# Binding along a strand of a Mycena spore coat protein U domain

A phenylalanine projects from a strand of this target, a spore coat protein U domain-containing protein from Mycena. The starting minibinder paired a strand with that one and laid a helix against the ring. All structures and binding outcomes here were computed, and none was measured in the lab.

Target sequence: MHFNLITILAPLVGFASLSTAQIGRRDCPDALRGGSFTVSPATLTPGAPFTVVANLTCANQLGFTPTYLDFYIQNNANNNGFELPILLSRGTYNQSADPPLYTFTTVLPRDPWIVGAVYEMVMDNSYARMLPPVGPGDTFISVGQVVAPINITGY

Starting design: MSKYFYMRLKGVKDGNKALVAAKLLRRNENGEIDPSNRLIVYLLFDIKKDNDDAVISAILQLFKEYYGDDDDFDDDYFRRRLRRFFRRLRRLR

A model of the two together, with the target as the first chain:
Amino acid sequence: MHFNLITILAPLVGFASLSTAQIGRRDCPDALRGGSFTVSPATLTPGAPFTVVANLTCANQLGFTPTYLDFYIQNNANNNGFELPILLSRGTYNQSADPPLYTFTTVLPRDPWIVGAVYEMVMDNSYARMLPPVGPGDTFISVGQVVAPINITGY
Amino acid sequence: MSKYFYMRLKGVKDGNKALVAAKLLRRNENGEIDPSNRLIVYLLFDIKKDNDDAVISAILQLFKEYYGDDDDFDDDYFRRRLRRFFRRLRRLR
Repeated sequence: MHFNLITILAPLVGFASLSTAQIGRRDCPDALRGGSFTVSPATLTPGAPFTVVANLTCANQLGFTPTYLDFYIQNNANNNGFELPILLSRGTYNQSADPPLYTFTTVLPRDPWIVGAVYEMVMDNSYARMLPPVGPGDTFISVGQVVAPINITGY
Repeated sequence: MSKYFYMRLKGVKDGNKALVAAKLLRRNENGEIDPSNRLIVYLLFDIKKDNDDAVISAILQLFKEYYGDDDDFDDDYFRRRLRRFFRRLRRLR
């Protein structure tokens, strides 16, 4: 590291502020505090495999490191149980992962997918937060949800 | 009055054990929820041994830790709604 802020500051003071890397909320946008994920291919087909890569960089930096990651597909319309969520993956997150990734590959089921429905993939980040004891035996589990729309064709 | 936060509460109890799910969503001014503006706190606790206001304060602390010190977070409003919910939960069979 160049702790050489003086040399960098010669032309611009604001530039030195950016180059010292403000870790935390300003370096990680709010949208990424639960993590992020990508889906490949971008368009899913029943019966075909696909891969999800979750990136927990910002979750780790902001203090929301997962214990568990769960992925599922749901219909955005909240149809009161008319279409149940479809579990894709459930696992423990390796908190020592470097790079801080979680990856799985699975096959999209041949379900009666509803034409015109808006489907989402959801990542549930179950992270540990220990509050001071509220009472003996109390358990608090916090789940940050990361949601992305998906496109399903060929059904 | 939290015009950007939306809270949903669900709970069941069996004897002296209760399970509560407290969900908090945050919307932007356009009504959109960004990918990480959803939080669910699950709580398992003992109705006989625990103080409701202490449990409620813990839930609110977890909300504030996740969303940060957001000026639109109306602590008093959510505390009142949580108190009403816990009173109703205690009356269930």

Replacements were made in the binder, and the residues they touched belong to the target.

## The pairing strand and the helix beside it

The first candidate combined L to F at position 39, in the strand, with Y to W at position 66, in the helix. L39 had touched Y127, while Y66 lay against R33, F64, Y127 and G144. Relative to the start, the predicted interaction was far weaker. No reliable pose emerged to explain why.

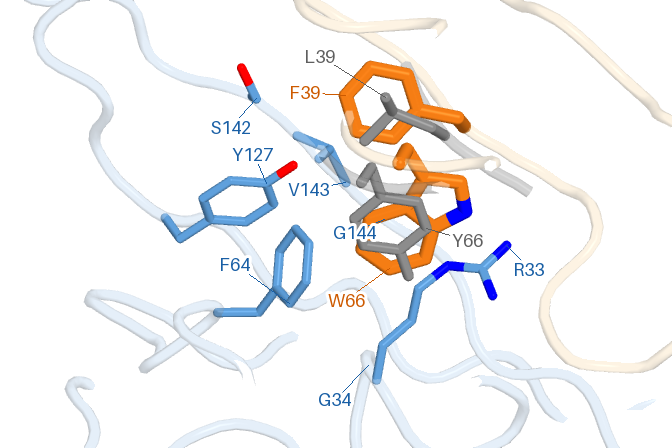
Y to W at 66 and L to F at 39 near target R33, F64 and Y127, with old side chains gray, new ones orange and target residues blue. Throughout, dashed lines are the polar contacts of just the one model drawn; the description keeps to bonds found in a majority of the models.

Next came K to Y at position 23, a strand residue grazing Q145, and L to V at position 62, a helix residue against R129, L131 and F140. This binder was predicted to bind less strongly. Y23 found no steady partner and V62 lost L131, perhaps because valine is shorter.

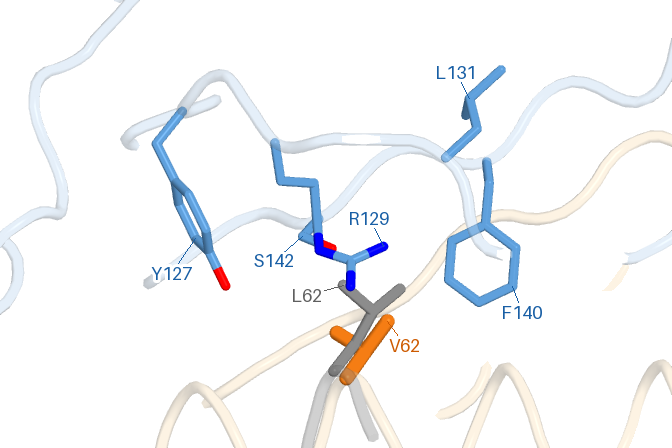
L to V at 62 with target R129, L131 and F140.

Another candidate made L to Q at position 62, E to D at position 65 and Y to H at position 66. E65 had formed a salt bridge with R129, and the other two had packed as above. Predicted engagement was severely impaired, with no dependable pose. Trading nonpolar surface for polar groups while shortening the acid may have been too much.

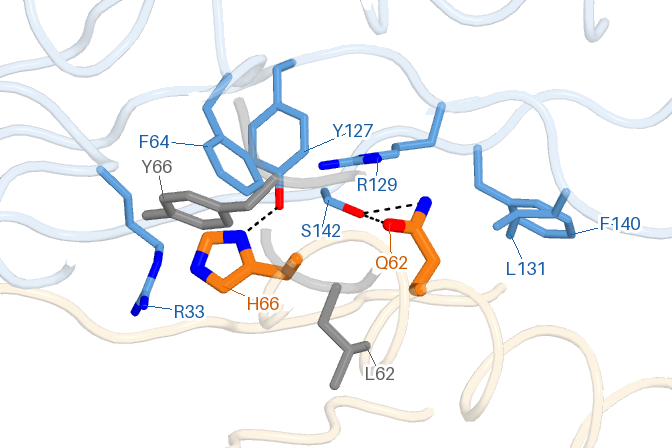
Y to H at 66 and L to Q at 62 with target F64, Y127 and F140.

In the strand, L to H at position 39, against Y127, was paired with L to K at position 44, whose backbone bonded to T139. The short version: likely no change in binding. H39 hydrogen-bonded to Y127 and reached S142 and V143. K44 kept the backbone bond, which needs no particular side chain. The starting design stayed.

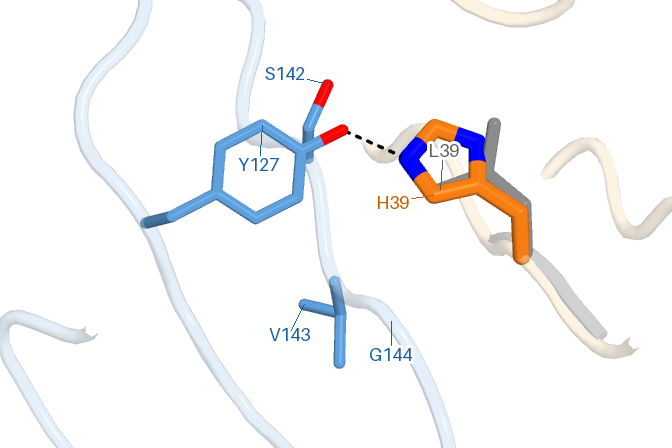
L to H at 39 with target Y127, S142 and V143.

L to Y at position 39, L to I at position 43 and Y to F at position 66 altered residues touching Y127, F140 and the patch around F64, respectively. This binder was computed to bind far more weakly. Without a credible pose, the cause remained unclear.

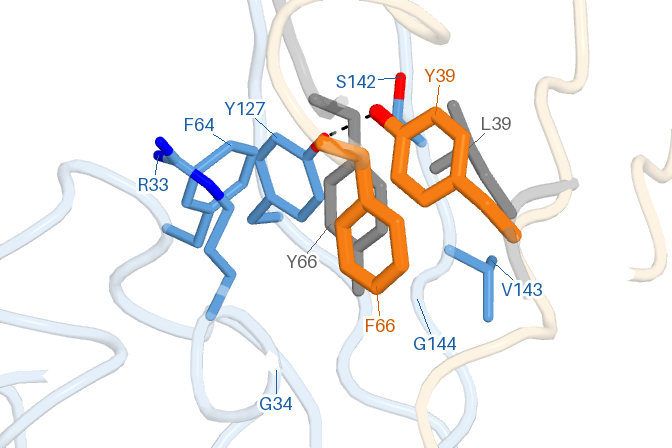
Y to F at 66 and L to Y at 39 with target R33, F64 and Y127.

R to Y at position 38 came with A to V at position 54. The strand's R38 had paired with the Q145 backbone and touched V147, while the helix's A54 brushed V134. The predicted interaction became far weaker, and the pose was uncertain. Losing a positive charge near the target's E120 may have contributed.

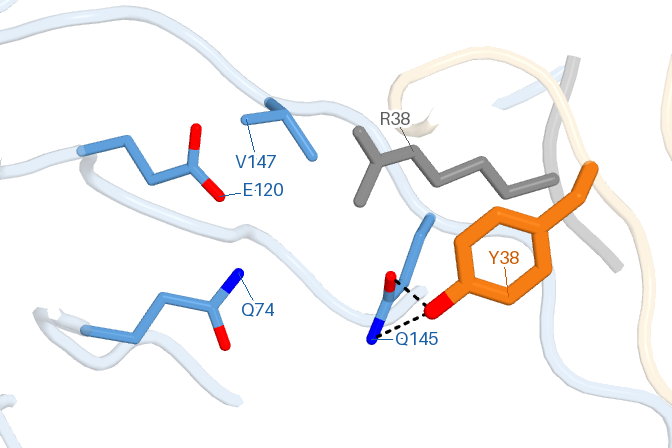
R to Y at 38 with target E120, Q145 and V147.

The next candidate carried F to G at position 45, Q to Y at position 61 and Y to W at position 66. The strand's F45 had skimmed D138, the helix's Q61 had touched L131, and Y66 had covered the F64 patch. It was predicted to bind more strongly and became the best design so far. G45 made only slight contact, Y61 kept L131, and W66 added G34. Broader rings may have covered these surfaces better, and an unfavorable approach of binder D50 to target D138 disappeared, but no replacement could be credited alone.

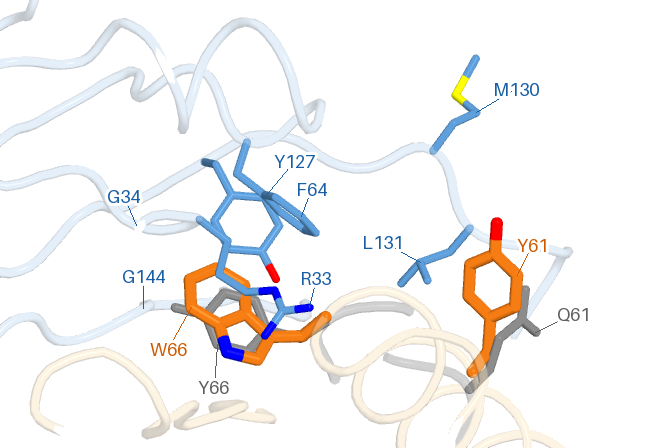
Y to W at 66 and Q to Y at 61 with target G34, F64 and L131.

## The loop and the strand that follows it

N to H at position 37, a loop residue grazing R33, accompanied L to F at position 39, against Y127. Predicted engagement was enhanced, and both were carried forward. H37 touched V147, F39 spread across Y127, S142, V143 and G144, and binder D34 gained a salt bridge with R33. A flat ring plausibly suits the small residues there. F39 and W66 had fared badly together in the starting design, so their effect evidently depended on the surrounding sequence.

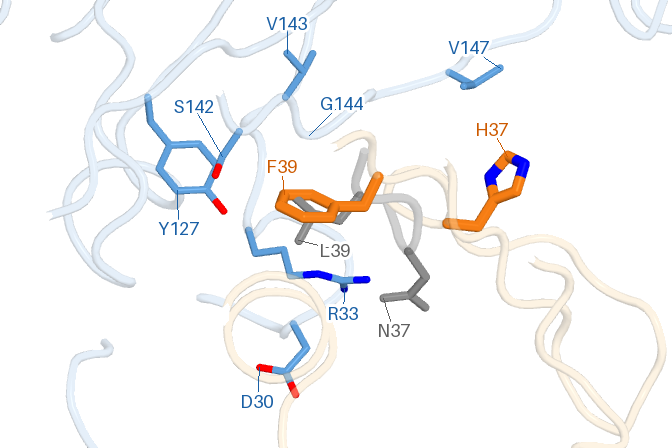
L to F at 39 and N to H at 37 with target Y127, G144 and V147.

Y to W at position 42 was tried with L to I at position 62. The strand's Y42 had paired with the I141 backbone and touched V143, while L62 met R129, L131 and F140. Binding was likely far worse, and no trustworthy pose resulted. Like valine, isoleucine branches close to the backbone and may fit this helix position poorly.

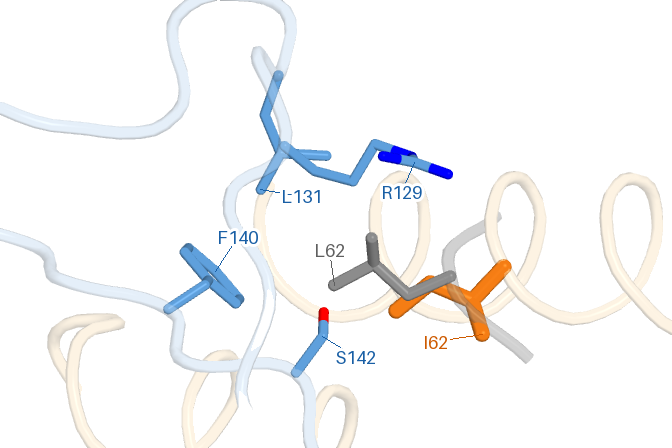
L to I at 62, laid onto the earlier design's pose, with target R129, L131 and F140.

Y to W at position 42, beside V143, returned with L to F at position 43, which had touched D138 and F140. This binder was modelled to bind about as strongly as the best design so far and was not kept. W42 held its backbone bond but lost V143, while F43 kept both partners. Tolerance of W42 here cast further suspicion on I62.

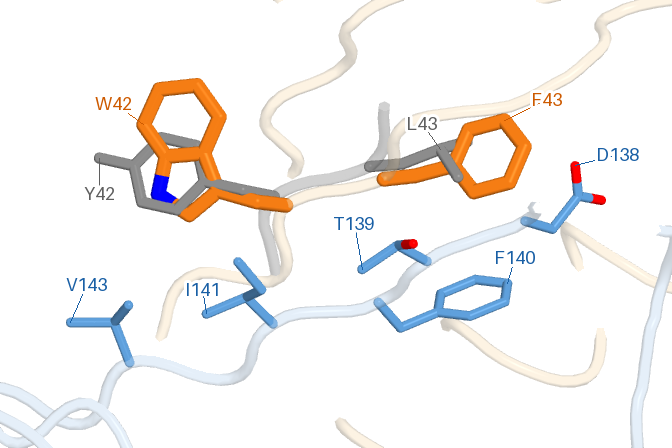
Y to W at 42 and L to F at 43 with target F140, I141 and V143.

R to E at position 38 was combined with F to M at position 39. R38 by then formed a salt bridge with E120, and F39 covered the surface from Y127 to G144. The predicted interaction was much weaker, with no settled pose. An acid facing E120 would be repelled, and methionine lacks the flat ring.

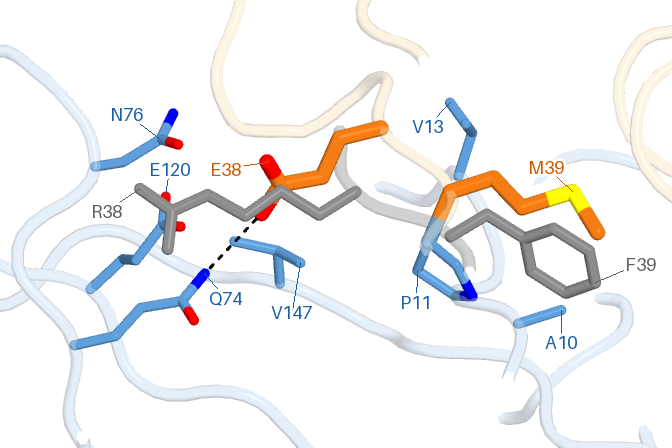
R to E at 38 and F to M at 39 with target Q74, E120 and V147.

## Around target F140

L to F at position 43, against D138 and F140, was paired with V to T at position 55, a helix residue touching V134 and F140. This binder was expected to bind more strongly and became the best design so far. F43 kept its partners, T55 retained only F140, and binder I59 joined them on that ring. The packing may have tightened, though F43 had brought no net gain alongside W42.

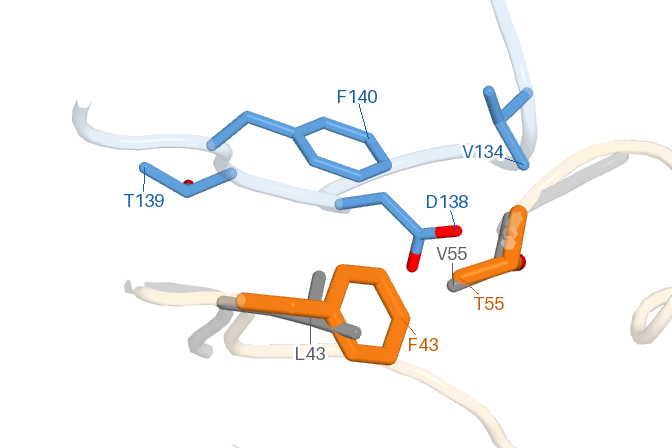
L to F at 43 and V to T at 55 with target V134, D138 and F140.

## The charged flanks and backbone pairing

S to R at position 36, H to Y at position 37 and W to Y at position 66 came together. S36 had hydrogen-bonded to A31 and R33, H37 had touched V147, and W66 had covered the F64 patch. Predicted engagement was impaired. R36 and Y37 merely rested on A31, Y66 lost G34, and binder D34 lost its salt bridge. A second arginine near target R33 may have unsettled the loop.

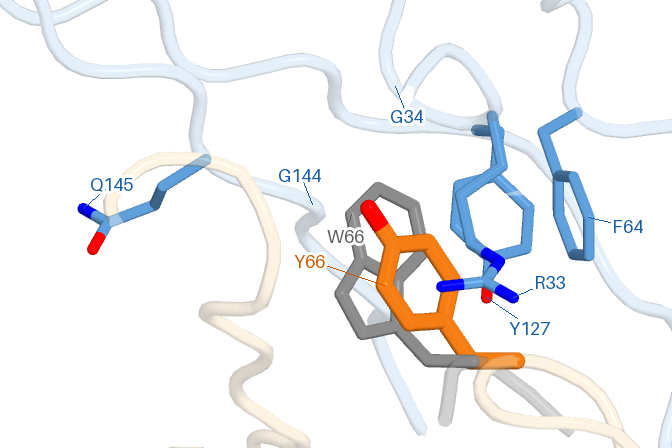
W to Y at 66 with target R33, G34 and F64.

R to I at position 38 and E to K at position 65 replaced the salt bridge partners of E120 and R129. The expected result was far worse binding. I38 still paired with Q145, but K65 only grazed F64 and R129. Both bridges were gone, and like charges probably kept K65 and R129 apart.

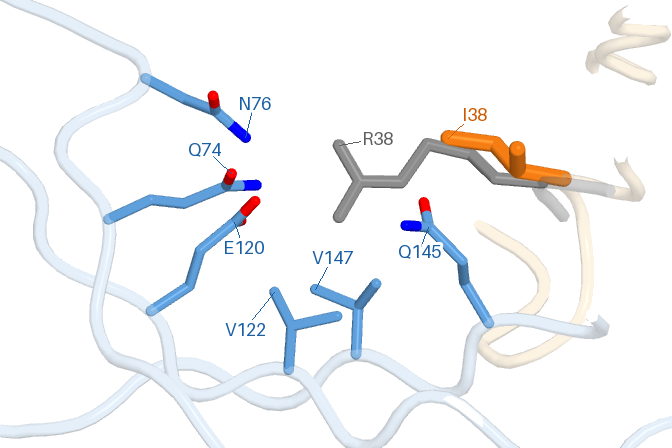
R to I at 38 with target E120, Q145 and V147.

Y to P at position 42, which had paired with I141, came with A to T at position 54, which had brushed V134. This binder was predicted to bind far more weakly and had no convincing pose. Proline lacks the amide hydrogen used in strand pairing, a likely cause, although T54 may have contributed.

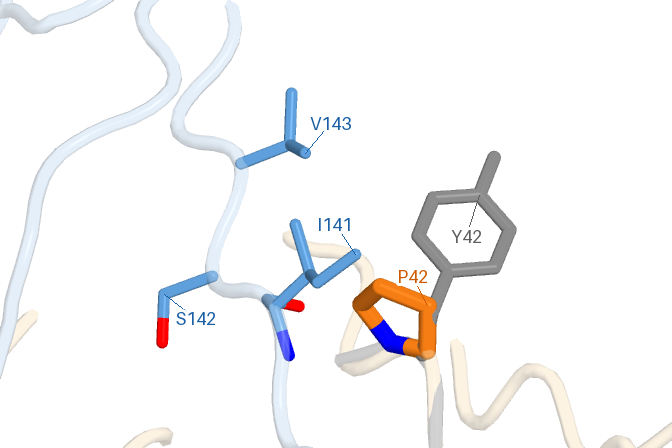
Y to P at 42, laid onto the earlier design's pose, with target I141, S142 and V143.

## The whole interface

The best design overall carried H37, F39, F43, G45, T55, Y61 and W66. It was predicted to bind far better than the start, with a confidently modelled interface.

Final design: MSKYFYMRLKGVKDGNKALVAAKLLRRNENGEIDPSHRFIVYFLGDIKKDNDDATISAILYLFKEWYGDDDDFDDDYFRRRLRRFFRRLRRLR

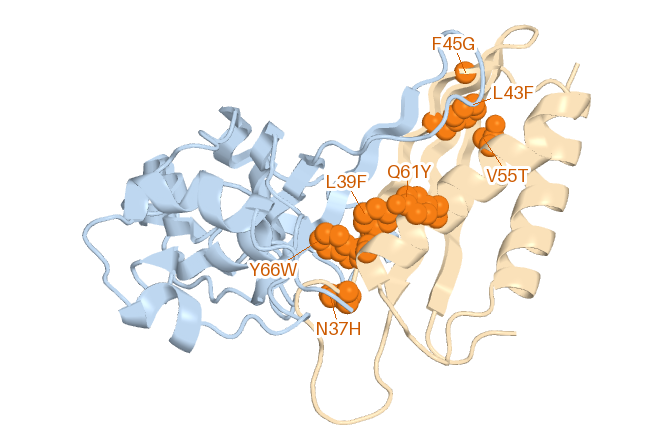
The final complex, target pale blue and binder pale orange, with side chains that differ from the start as orange spheres.

The predictions favor unbroken backbone pairing from binder positions 35, 38, 40, 42 and 44 to target V147, Q145, V143, I141 and T139. They favor enclosing target F140 with binder F43, T55, A58, I59 and L62, and placing aromatic rings at 39 and 66 beside target Y127 and at 61 on target L131. Opposite charges complete the site: binder R38 with target E120, binder E65 with target R129, and binder D34 with target R33, beside a small hydrogen-bonding residue at binder position 36.

They disfavor proline in the pairing strand, lost or reversed charges at 38 and 65, and replacing leucine at 62. Because every replacement was tested in combination, these preferences remain inferences.